# Reshaping a nanobody against a ketosteroid isomerase-like protein

The target was a ketosteroid isomerase-like protein from Pseudonocardiaceae: MSQPASPREVAESLSKRFRNRSWAELSELYDENAVVEHPFALPQPMRTEGRAALHERFLSAPTRPFEMSWSAEVIYQTDDPEVVIMQYDSTLTAKEGGKTVTGANLLVIRVRDGRIVHSVDFHNHAAFATLME

The starting nanobody, numbered sequentially along its chain: QVQLAESGGGLVQAGGSLRLSCAASGRTSGLLSMGWFRQAPGKERDFVAGIQVADGLTYYADSVKGRFTITRDNYKNTLYLQMDSLKPEDTAVYYCKGLVWSRRAFFDVDVWGQGTLVTVSS

Computed backbone of the complex, before any changes:
């Protein structure tokens, strides 16, 4: 907090808080005016604007009809010192019935002054949607 | 699809109270959370209060803690905001917001009401 975290450090914190289910502490990693884009969202691309909206979404995670686990994380440095790319797999388990689906995810994260200002989150929404078939 | 309809706005003197309501209708089984935001003239929309549908967890902006209370009636799918000790700076259009799980999109979707005006006079 007294010194800005690097983009890699911020991405590592994001991953750690997700894995630890620290839902109330996720939004503080984002700038007040951060934008998160979801280019592969169905039926069309979606966008979340602002830390407050992100906070609400994160707090709702326990109420989803599935559990999520995170694996195979890799963080790539880029030529842009503000930008890192994080790749990981999500395994979703339906709370009713126990069916599972695993899908790959890729996040392009831009960090300024230790906070995420823009993220482009590529999720395999189509694969994950089969969880409820 | 979920529709949200706010009511209960009006004019009230400083120190007074008002209770806002937000009725949720349509396919409400996907509601994850509900909340209130407000927008004063010339300002951006600010968070006021929220409640998680499943466990009733509430959370508030610092500016309203101790004065505002958010509650939800599970039977009626109606969200309430009890506003006590109102101040002129609480004057704004108040919006109800829902976060809805979309099974088809496998993603969360925001739903907004039309807004209800609250004016607090000194």

All structures, and all verdicts on whether a swap helped, hurt or maintained binding, were computed rather than measured.

## The aromatic residues of CDR3

The first step combined S33T in the binder's CDR1 with F106Y and F107Y in CDR3, and the modelled interaction got weaker. S33 had hydrogen-bonded to target E56, F106 had occupied a hydrophobic patch around target F66 and F128, and F107 had rested against target H38, M46 and H125. The variant could not be placed reliably, so no individual swap could be blamed. All were dropped.

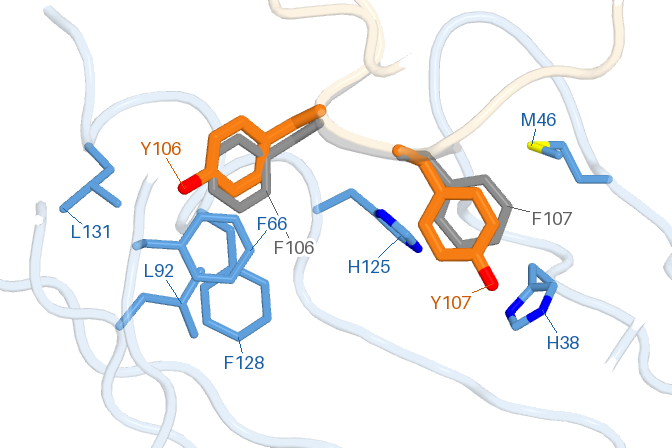
F106Y and F107Y near target M46, F66, H125 and F128, with old side chains in gray, new ones in orange and target residues in blue. The close-ups each come from a single predicted structure, whose polar contacts are dashed; the description keeps to bonds found in a majority of the models.

Next came W101F in CDR3, which strengthened the modelled interaction and became the running best. The smaller ring kept tryptophan's contacts with target P65 and F66 but left R64, while the backbone of binder F106 gained a hydrogen bond to target H125. Less bulk may have let the loop settle more comfortably.

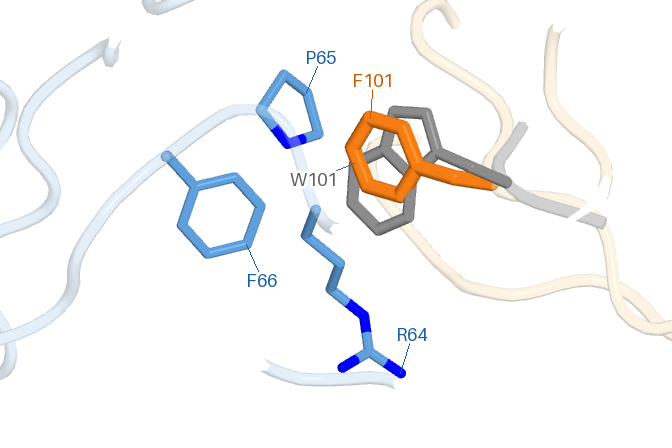
W101F beside target R64, P65 and F66.

With F106Y alone, the modelled interaction became far weaker. Tyrosine touched the same target patch as phenylalanine: F66, L92, F128, A129, L131 and M132. However, the backbone bond to target H125 disappeared, as did binder R103's contact with target M132. Burying a hydroxyl among greasy side chains was probably costly.

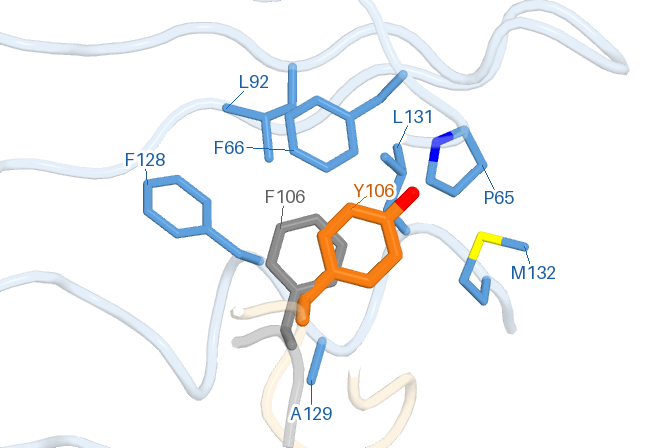
F106Y among target F66, L92, F128, L131 and M132.

F106W left the modelled interaction about the same. Tryptophan covered that patch, kept the backbone bond and also leaned on target H125. The site apparently accepted a larger, mostly nonpolar ring without rewarding it, so F106 stayed.

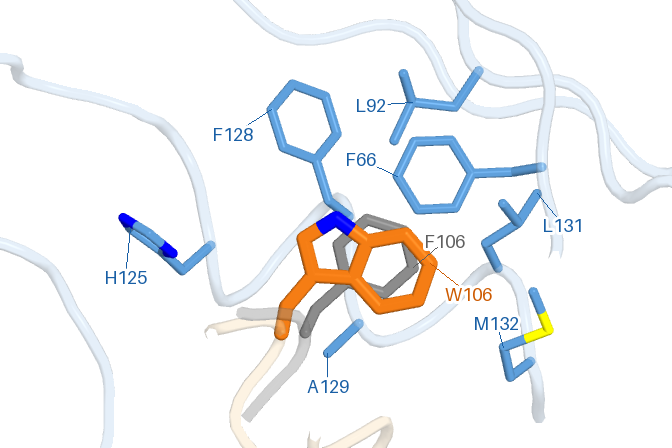
F106W among target F66, L92, H125, F128 and M132.

Another swap there, F106R, made the modelled interaction much weaker. Arginine hydrogen-bonded to the backbone of target F128 but lay against only F128 and A129. A flexible, charged side chain seemed a poor substitute for a ring spanning the whole patch.

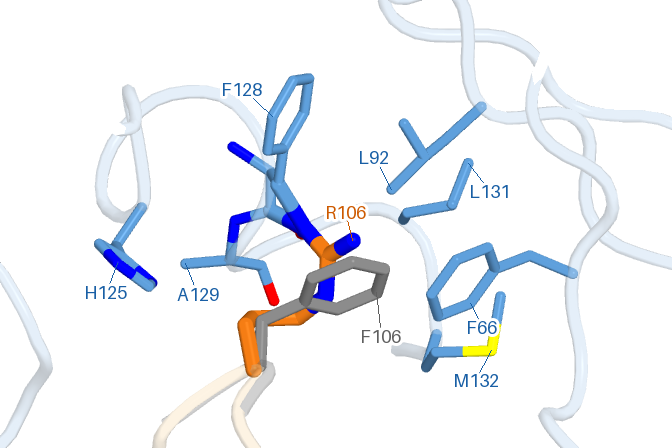
F106R with target F66, L92, F128, A129 and M132.

## Around target S60

The modelled interaction weakened with D108N in CDR3. Aspartate had formed a salt bridge with target R64. Neutral asparagine retained a backbone hydrogen bond to target R57 and bonded to target S60, while binder Q52 lost its own bond to S60. The new bond probably could not repay the lost charge pairing, and D108 remained.

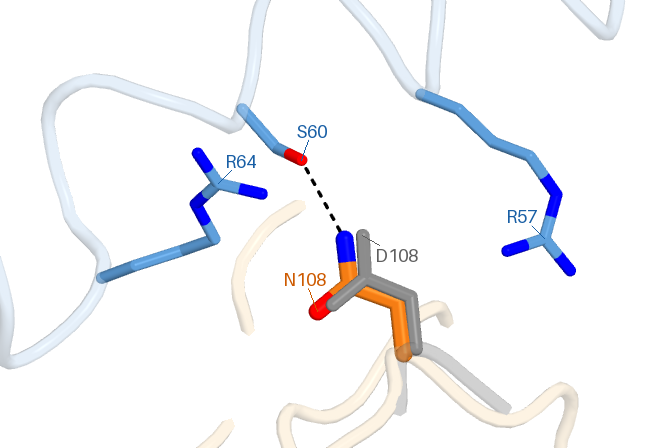
D108N near target R57, S60 and R64.

In CDR1, L32V made no appreciable difference to the modelled interaction. Leucine had touched target S60 and T63, whereas the shorter valine reached only S60. Binder Q52 also settled against S60, perhaps compensating. The running best kept leucine.

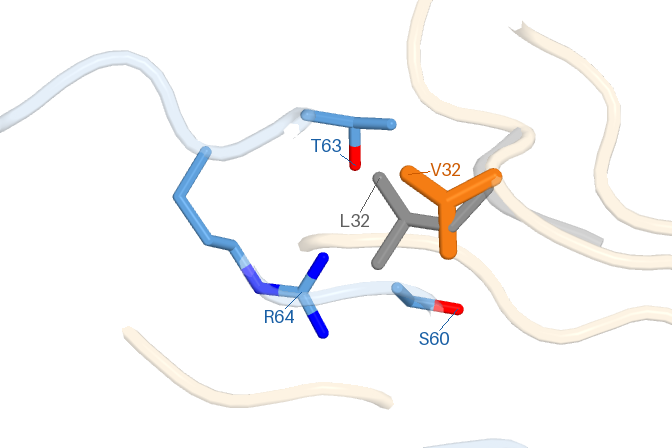
L32V beside target S60, T63 and R64.

## CDR3 beside target M46 and H125

F107N gave a stronger modelled interaction and joined W101F in the running best. Phenylalanine had contacted target H38, A41, M46 and H125, but asparagine retained only H125. The contacts did not explain the gain, though the result suggested that this ring was dispensable.

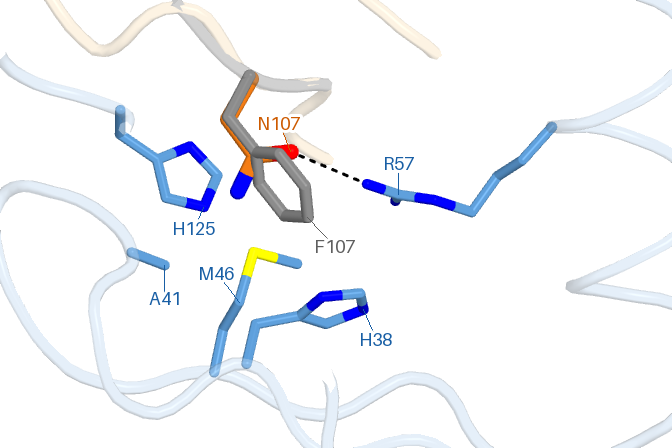
F107N with target H38, A41, M46 and H125.

## Along the target's H55–S60 helix

After Q52R in CDR2, the modelled interaction was essentially unchanged. Glutamine had rested on target L59 and hydrogen-bonded to S60. Arginine instead bonded to the backbone of L59 and lay against target T63. This looked like an even trade, and it was not adopted.

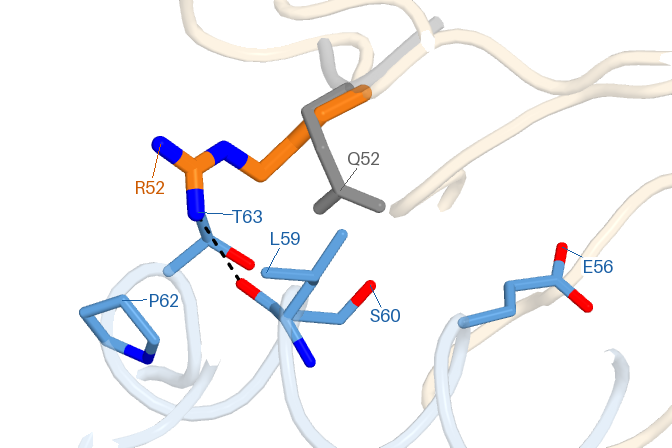
Q52R near target L59, S60 and T63.

K97P, at the base of CDR3, weakened the modelled interaction sharply. Lysine had made a salt bridge with target E56, and no dependable arrangement emerged for the proline variant. Proline both removes the charge and constrains the backbone, so either effect could have mattered.

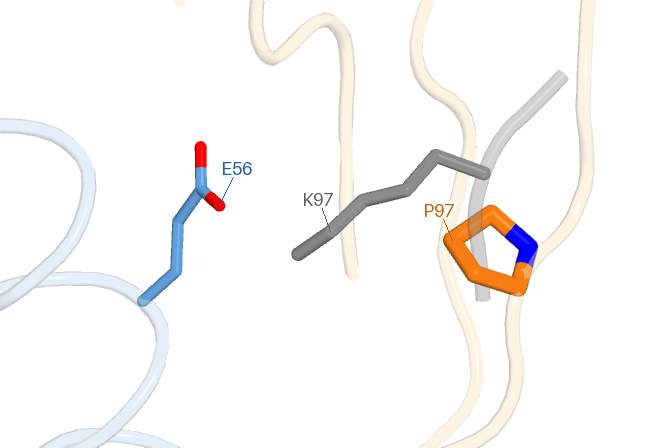
K97P beside target E56.

Nearby, L99M produced a weaker modelled interaction. Both side chains sat against target E56 and R57, so the contacts offered no clear reason. Branched leucine may simply have fitted better than the more flexible methionine.

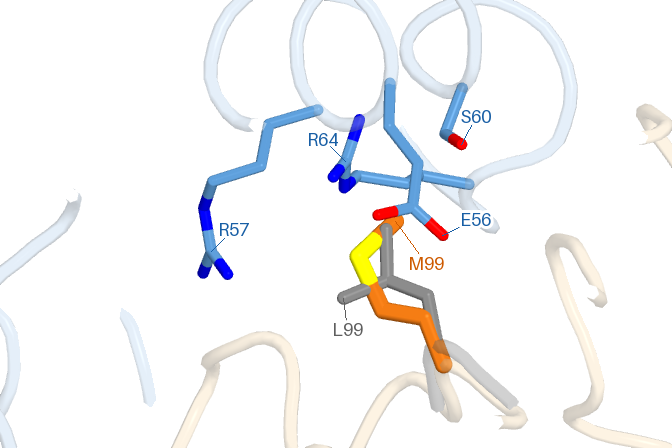
L99M next to target E56 and R57.

The next step joined L31F in CDR1, Y59W in CDR2 and A105V in CDR3, and the modelled interaction came out weaker. Binder position 31 had no persistent target contact before or after. W59 added target H55 and E56 to tyrosine's contact with L59, and V105 added target P43 to alanine's contact with L42.

Elsewhere, binder Q52 traded its bond to target S60 for one to the L59 backbone, and binder N107 gained a bond to the backbone of target L42. Binder R103 left target M132, and F106 lost its bond to target H125. Broader packing by the new side chains did not ensure a gain, but no single swap could be held responsible. None was kept.

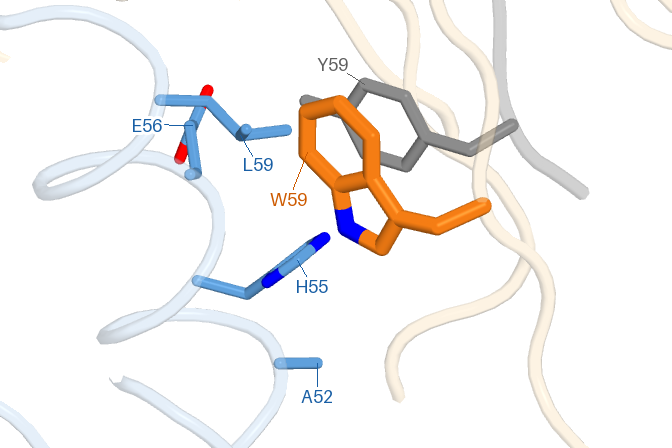
Y59W with target A52, H55, E56 and L59.

## Beside the target's loops

Back in CDR1, L32Y left the modelled interaction far weaker. In the running best, leucine touched target S60, T63 and R64, but tyrosine kept only S60. Binder Q52 also lost its bond to S60, and binder A54 and L57 came away from target T63 and L59, respectively. The bulky ring may have disturbed the seating of neighboring CDR2.

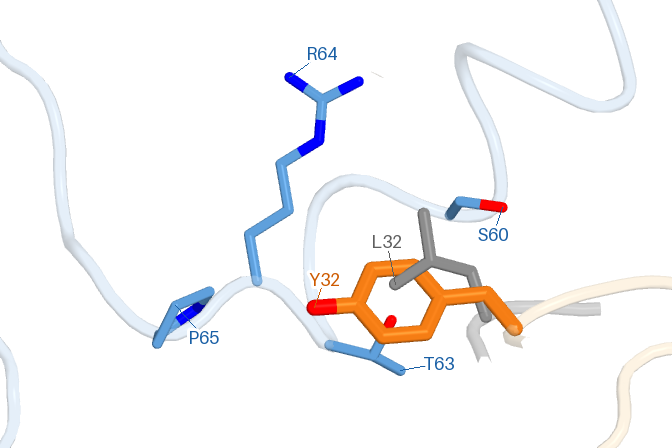
L32Y near target S60, T63, R64 and P65.

Together, G56R in CDR2 and S102D and N107R in CDR3 strengthened the modelled interaction, and all entered the running best. Binder positions 56 and 102 made no lasting target contact in either form. Where N107 had touched target H125, R107 lay along target L42, P43 and M46 and hydrogen-bonded to the backbones of L42 and Q44.

Arginine plausibly suited this loop, with a long stem for packing and a tip that donates hydrogen bonds to carbonyls, but its contribution was not isolated. Binder Q52 also gained a bond to the backbone of target S60. F106 lost its bond to target H125, suggesting that this bond was not essential.

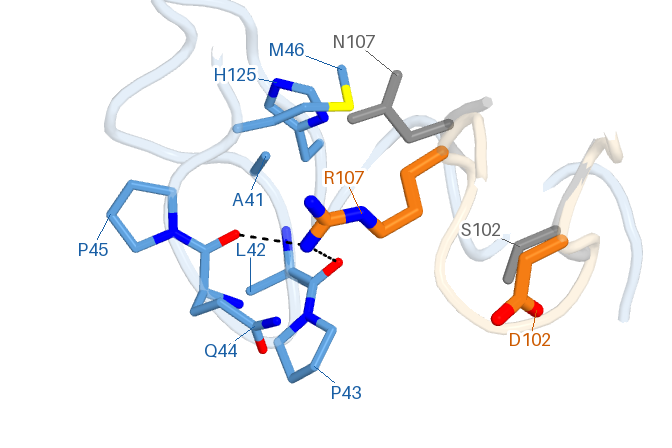
N107R and S102D with target L42, P43, Q44, M46 and H125.

With L32A, the modelled interaction grew much weaker, and the swap was discarded. Alanine only grazed target S60 and T63 and no longer reached R64, while binder A54 lost contact with T63. Since valine had been tolerated and tyrosine had not, this position appeared to need a medium-sized aliphatic side chain.

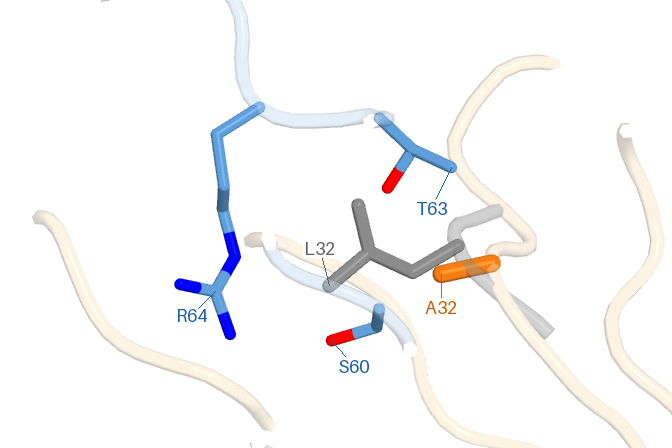
L32A beside target S60, T63 and R64.

## The whole interface

The best design overall carried G56R, W101F, S102D and F107R, and its modelled interaction was far stronger than that of the starting nanobody.

Its sequence: QVQLAESGGGLVQAGGSLRLSCAASGRTSGLLSMGWFRQAPGKERDFVAGIQVADRLTYYADSVKGRFTITRDNYKNTLYLQMDSLKPEDTAVYYCKGLVFDRRAFRDVDVWGQGTLVTVSS

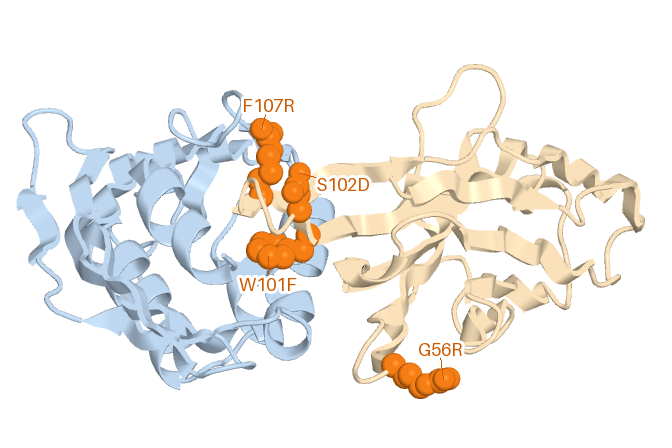
The final complex, with the target in pale blue, the binder in pale orange and side chains that differ from the start as orange spheres.

The predictions favored a largely nonpolar aromatic ring at binder position 106, either phenylalanine or tryptophan, on the target patch around F66 and F128. They preferred phenylalanine to tryptophan at 101, leucine to methionine at 99, and leucine or valine at 32. Charge pairing also appeared valuable, with binder K97 facing target E56 and binder D108 facing target R57 and R64.

Polar side chains suited other binder positions. Glutamine and arginine both served at 52. At 107, asparagine outdid phenylalanine, and arginine reaching the target's L42–Q44 backbone belonged to the best combination. The predicted choices to avoid were tyrosine or arginine at 106, alanine or tyrosine at 32, proline at 97 and a neutral amide in place of D108.